User: Which part of the target, Stage 0 sporulation protein A homolog, does this minibinder cover? The target chain may be only one domain of the protein. Here are the sequences I'm starting from.
Target: MKLCKILVIDDDFPVGYLIKISLEAEGYEAVLALSGEEGLEKARASPPDLITLDVLMPEMDGFEVMEALKRDEALNSIPVMMISVVNEIRKKKGMEMGAADYLLKPIDFDNLLDRMRGLEINEKERDED
Starting binder: SRRKRRMEAAYPLILRVVEAGPDAFEDPVDRAVDEELERHGIADDLEYRAALKRKLRALIRSQ

Backbone model:
Amino acid sequence: MKLCKILVIDDDFPVGYLIKISLEAEGYEAVLALSGEEGLEKARASPPDLITLDVLMPEMDGFEVMEALKRDEALNSIPVMMISVVNEIRKKKGMEMGAADYLLKPIDFDNLLDRMRGLEINEKERDED
Amino acid sequence: SRRKRRMEAAYPLILRVVEAGPDAFEDPVDRAVDEELERHGIADDLEYRAALKRKLRALIRSQ
């Protein structure tokens, strides 16, 4: 119903940490993972309410993380906001894989919060139906 | 927007801590926070100022 815990998956520590502390300033609990593998490990250990997922990462990229999340019954309902530089092919692929949203780098934090708010509202409307 | 200016002020400070570690600042990080928030026109954002100082001090300690 309400987003409280956010998992941030980004291999770029300064960027990931900036997102983490910015979310904390808004009252969220935010956890940072620095790789796709670490992200999956943390999501399995303590499922978040939302995942922000960087697409371009070494070794395990954001699409591979999406596939792993979709295959896990405990995690496949968690909304995922994918984040990357502009590429219409990657955006289309991410949305077809079931990402809740796809955002552009560099992150506009007001836009991120607006999109997160939209997810909370849409969840309420579906539950009422 | 204020949130955009917050991110713009915080990012260079985070980079300094990551690149230089415990020696990132000759003086306490608090002064660097004050100066950067002033440069971005949000020196009056007192709650964020205090929070950013705490987070950067913790980041430095984790180095």

Model: It covers a mostly helical surface with two characters. The target's Phe13, Pro14, Val15, Tyr17, Leu18 and Ile21 offer a greasy strip, while its Glu24, Glu26 and Asp110 add negative charge, with Phe109 and Leu113 close by. The binder lays helix 1 and helix 3 over this. Poses and outcomes alike are what a structure prediction model leads us to expect, and real binding may differ.

User: Take the starting design as the template. Does L15M together with V18N, both in helix 1, impair binding to the target?

Model: Yes, binding is predicted to be badly impaired, so the template stays. Leu15 packs against the target's Pro14, and Val18 against its Phe13 and Pro14. The variant has no reliable predicted pose, so its new contacts can't be read. Polar asparagine probably suits that greasy patch poorly, though the two mutations aren't separated.

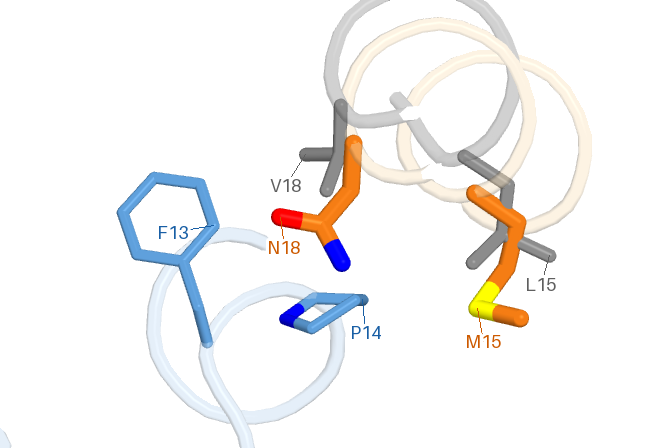
Close-up of V18N and L15M, with the old side chains in gray, the new ones in orange and the target's Phe13 and Pro14 in blue. The close-ups each come from a single predicted structure, whose polar contacts are dashed; the text goes by what most predictions agree on, which may be fewer bonds.

User: With respect to the target, does the variant carrying R3Q in helix 1 and Y48L in helix 3 bind more tightly than the template?

Model: No; binding is predicted to be much weaker, and the template is kept. Arg3 forms salt bridges with the target's Glu26 and Asp110 and also packs on Phe109 and Leu113. Tyr48 rests on Ala25. The model can't place the variant with confidence. A likely factor is that glutamine has no charge to offer those two acids, but Y48L may contribute too.

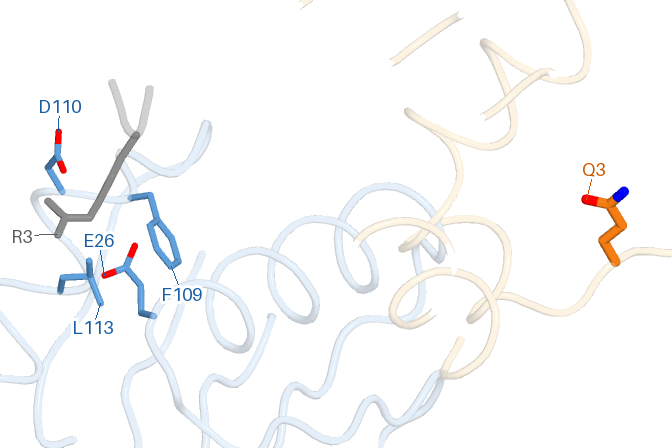
Close-up of R3Q, laid onto the earlier design's pose, with the target's Glu26, Phe109, Asp110 and Leu113.

User: I hope you don't mind my asking, but does M7I in helix 1 with L59M in helix 3 reduce how well the binder holds onto the target?

Model: Yes, the hold is predicted to be greatly reduced, so neither mutation is carried forward. Met7 packs on the target's Leu18 and Phe109, and Leu59 on its Phe13 and Tyr17. Both replacements are still greasy, and the variant's pose is too uncertain to show what goes wrong. The contacts don't explain this one.

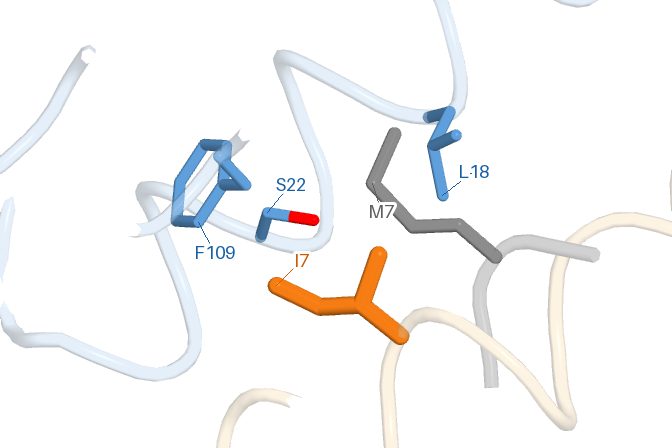
Close-up of M7I, with the target's Leu18, Ser22 and Phe109.

User: Rate K55Y plus L59W, both in helix 3: helps, hurts, or neutral?

Model: Hurts, and by a wide margin in the prediction; the template stands. Lys55 does several jobs: its backbone hydrogen-bonds to the target's Tyr17, while its side chain packs on Ile21 and pairs with Glu24. Leu59 packs on Phe13 and Tyr17. No trustworthy pose emerges for the pair. Tyrosine can't replace lysine's positive charge near Glu24, which may be part of the problem.

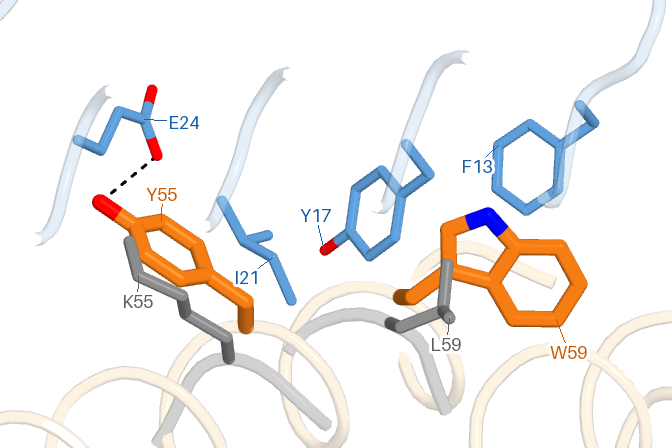
Close-up of K55Y and L59W, with the target's Phe13, Tyr17, Ile21 and Glu24.

User: Does A32V in helix 2, made with A58E in helix 3, impair binding of this binder to the target?

Model: No, it is predicted to improve binding by a large margin, and both mutations join the template. Neither position has a steady contact with the target before or after the change. The interface therefore doesn't explain the gain, and the step can't say which mutation matters.

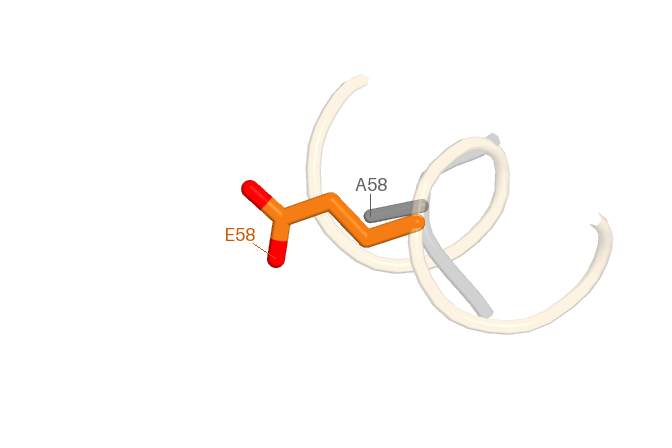
Close-up of A58E, where no target residue is close enough to be drawn.

User: With Val32 and Glu58 in place, does the variant with L52W and K55E, both in helix 3, bind the target more tightly than the template?

Model: No; much weaker binding is predicted, and the template is unchanged. Leu52 only grazes the target's Ile21, whereas Lys55 pairs with Glu24, packs on Ile21 and bonds to Tyr17 through its backbone. The variant's placement is unreliable. Glutamate at 55 would put negative charge near Glu24, a plausible source of repulsion, though L52W came along as well.

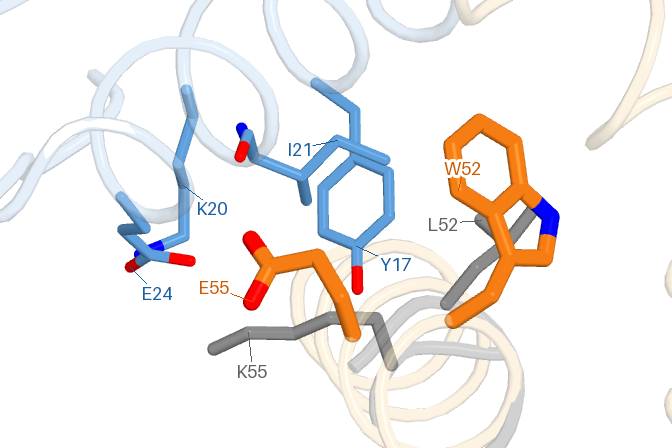
Close-up of K55E and L52W, laid onto the earlier design's pose, with the target's Tyr17, Lys20, Ile21 and Glu24.

User: I hope you don't mind another question about positions 7 and 59: does M7L with L59V reduce the binder's hold on the target?

Model: Yes, a large loss of hold is predicted, and the mutations are dropped. Met7 sits on the target's Leu18 and Phe109, Leu59 on its Phe13 and Tyr17. Greasy side chains again replace greasy ones, without a dependable pose to compare. The known contacts don't show which change is to blame, or why.

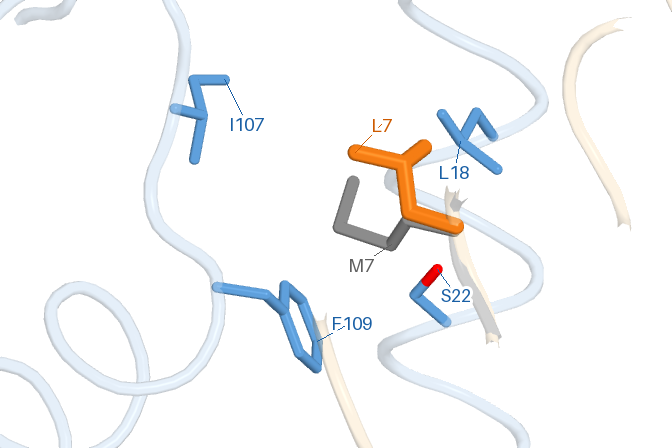
Close-up of M7L, laid onto the earlier design's pose, with the target's Leu18, Ser22, Ile107 and Phe109.

User: Rate R3Y in helix 1 with L59V in helix 3: helps, hurts, or neutral?

Model: Hurts, severely according to the prediction, so the template remains. Arg3 has salt bridges to the target's Glu26 and Asp110, and tolerates a like charge nearby in Arg117. Leu59 covers Phe13 and Tyr17. The new contacts can't be trusted. Tyrosine might still pack here, but it lacks the charge to pair with the two acids, which probably matters; L59V clouds the verdict.

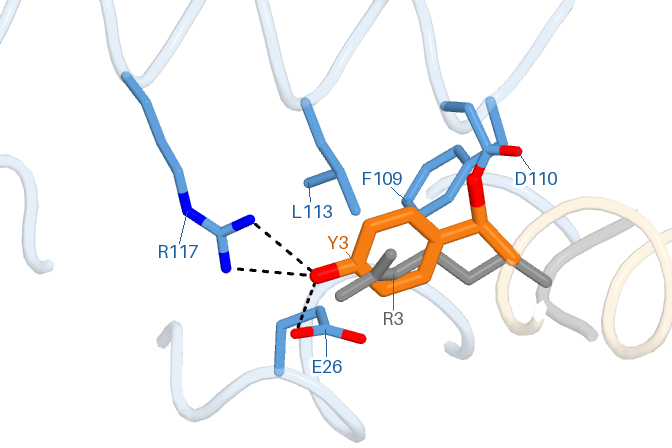
Close-up of R3Y, with the target's Glu26, Phe109, Asp110, Leu113 and Arg117.

User: Does M7F with Y11I, both in helix 1, impair binding to the target?

Model: Yes, strong impairment is predicted, and the template is retained. This time the contacts are readable. Phe7 keeps the target's Leu18 and Phe109 and adds Ser22. Ile11 keeps only Leu18, where Tyr11 also packed on Pro14 and Val15. Isoleucine's lack of a broad aromatic ring may account for that lost coverage, but M7F could also carry a cost.

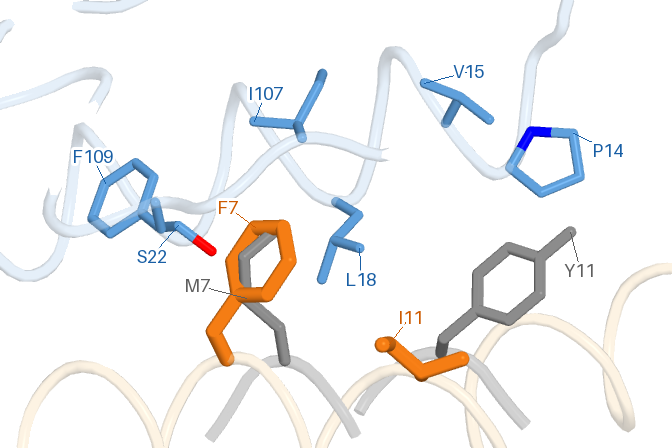
Close-up of M7F and Y11I, with the target's Pro14, Val15, Leu18, Ser22, Ile107 and Phe109.

User: With respect to the target, does the helix 1 variant A10G, L15Y bind more tightly than the template?

Model: No; it is predicted to bind far more weakly, and the template carries on. Ala10 makes only slight contact with the target's Leu18 and Ile21, while Leu15 packs on Pro14. No confident placement is available for the variant. Glycine tends to loosen helices, a possible reason, but the bulkier, more polar Tyr15 arrived at the same time.

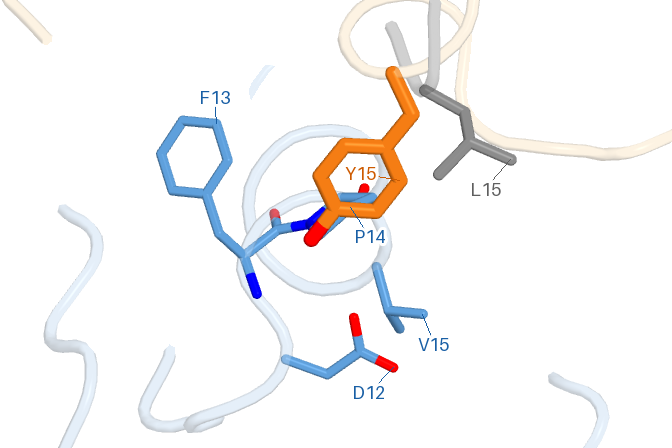
Close-up of L15Y, laid onto the earlier design's pose, with the target's Asp12, Phe13, Pro14 and Val15.

User: I hope you don't mind my asking, but does R6N with L15M, again in helix 1, reduce how well the binder holds on?

Model: Yes, the predicted hold drops sharply, and the template is untouched. Arg6 forms a salt bridge with the target's Glu26, and Leu15 packs on Pro14. The variant's pose is unclear. Asparagine is uncharged, so losing the pairing with Glu26 is a reasonable suspect, not a proven one, since L15M is also present.

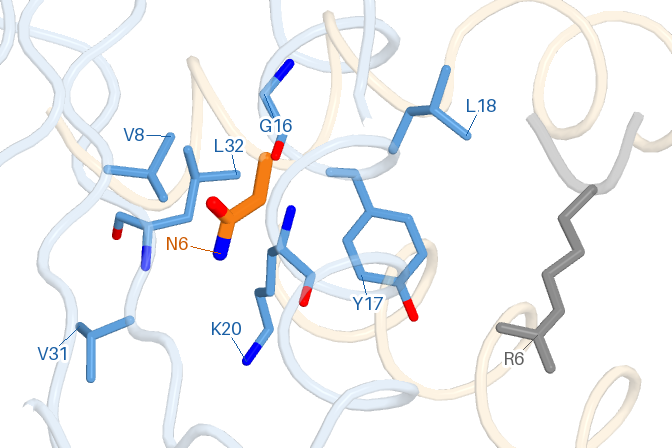
Close-up of R6N, laid onto the earlier design's pose, with the target's Val8, Gly16, Tyr17, Leu18, Lys20, Val31 and Leu32.

User: Rate R6Y plus M7Q, neighbors in helix 1: helps, hurts, or neutral?

Model: Hurts, with a large predicted loss, so the template keeps Arg6 and Met7. Arg6 pairs with the target's Glu26; Met7 packs on Leu18 and Phe109. The model gives no firm pose for the replacements. Tyrosine cannot form Arg6's salt bridge, which may weaken the hold, while polar Gln7 is a second possible cause.

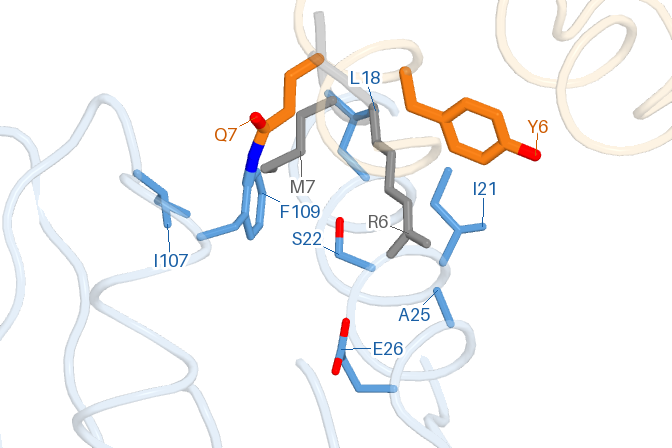
Close-up of M7Q and R6Y, with the target's Leu18, Ile21, Ser22, Ala25, Glu26, Ile107 and Phe109.

User: Does M7A in helix 1 with A51F in helix 3 impair binding to the target?

Model: No, it is predicted to improve binding, and both mutations enter the template. Ala7 still packs on the target's Leu18 and Phe109 despite its small size. Ala51 had no steady contact, whereas Phe51 packs on Ile21, Glu24 and Ala25. That added greasy, aromatic coverage probably helps, though this step doesn't separate it from M7A.

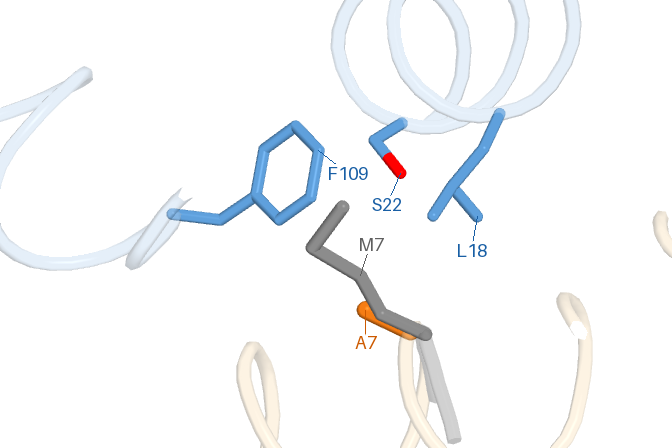
Close-up of M7A, with the target's Leu18, Ser22 and Phe109.

User: Now that Ala7 and Phe51 are in, does the variant with Y11P in helix 1 and F51M in helix 3 bind the target more tightly than the template?

Model: No; binding is predicted to be far weaker, and the template holds. Tyr11 packs on the target's Pro14, Val15 and Leu18, and Phe51 on Ile21, Glu24 and Ala25. The variant has no pose worth reading. Proline commonly disrupts helices, so Y11P is a likely culprit, but F51M can't be cleared.

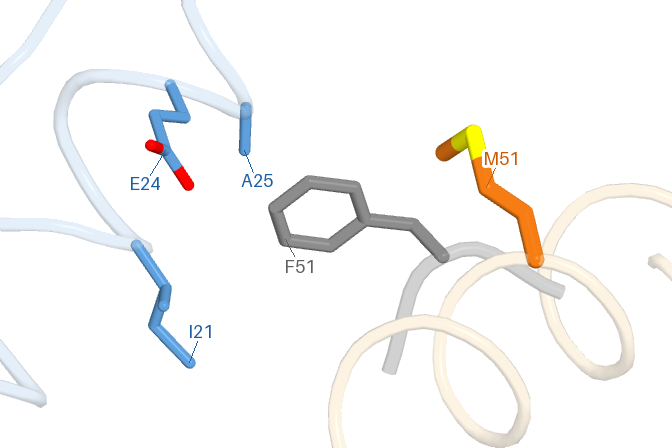
Close-up of F51M, laid onto the earlier design's pose, with the target's Ile21, Glu24 and Ala25.

User: I hope you don't mind one about the loop: does S1V there, with F51L in helix 3, reduce the hold on the target?

Model: Yes, the hold is predicted to be reduced, though less drastically than with Y11P and F51M, and the template stays. Val1 still reaches the target's Asp110, now through a backbone hydrogen bond. Leu51 keeps Glu24 and Ala25 but loses Ile21. Lys55 gains packing on Tyr17 but comes near the like-charged Lys20. Leucine's smaller, non-aromatic side chain may cover less here, though S1V may share the blame.

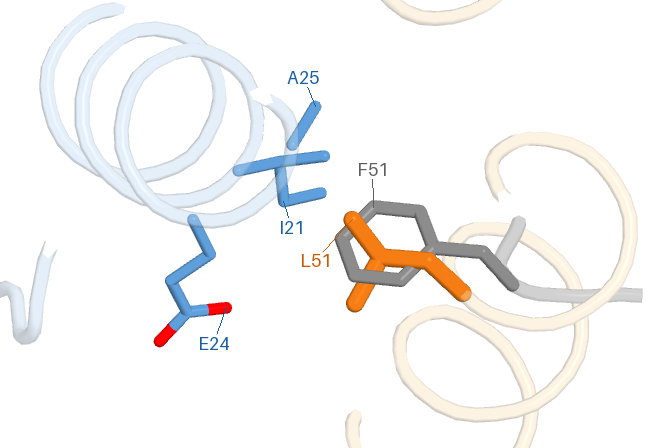
Close-up of F51L, with the target's Ile21, Glu24 and Ala25.

User: Rate F25N in a loop with E58A in helix 3: helps, hurts, or neutral?

Model: Neutral: predicted binding is about the same, so the template is kept. Neither position has a steady target contact before or after, which fits the small effect. Reverting Glu58 to alanine costs nothing visible here, but F25N could mask a change, so the source of the earlier A32V and A58E gain remains open.

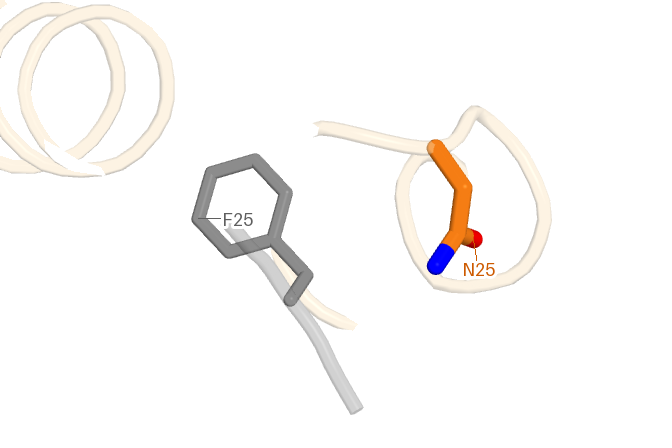
Close-up of F25N, with the old binder laid onto the new pose and no target residue close enough to be drawn.

User: Which design comes out best overall, then?

Model: The template carrying M7A, A32V, A51F and A58E, predicted to bind far better than the starting design.
Final binder: SRRKRRAEAAYPLILRVVEAGPDAFEDPVDRVVDEELERHGIADDLEYRAFLKRKLRELIRSQ

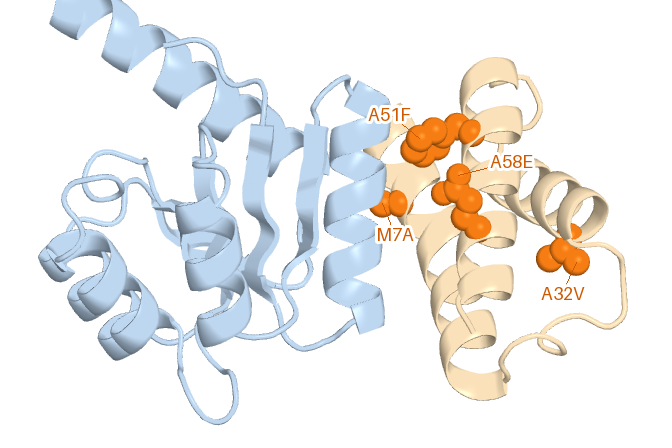
The whole final complex, with the target in pale blue, the binder in pale orange and the side chains that differ from the start as orange spheres.

User: What does this target want from a binder?

Model: The predictions favor matching its two characters. Against the target's acids, keep positive charge: Arg3 for Glu26 and Asp110, Arg6 for Glu26, and Lys55 for Glu24. Every uncharged or negative replacement tried there did much worse, though always alongside another mutation.

Along the greasy strip, keep Tyr11 over Pro14, Val15 and Leu18, and leave Leu15, Val18 and Leu59 as they are; no replacement tried at these positions came through, but none was tested alone. Ile14, never varied, packs there too. At position 51, a large aromatic looks best: phenylalanine arrived with a gain, and the variants with leucine or methionine fell back. Position 7 accepts small alanine when Phe51 is present, while the variants with isoleucine, leucine, phenylalanine or glutamine all failed in other combinations.

Avoid negative charge facing Glu24, proline within helix 1, and polar side chains against Phe13 and Pro14. These are cautions rather than proven rules. Positions away from the interface deserve attention too, since A32V with A58E brought a large predicted gain that no contact explains.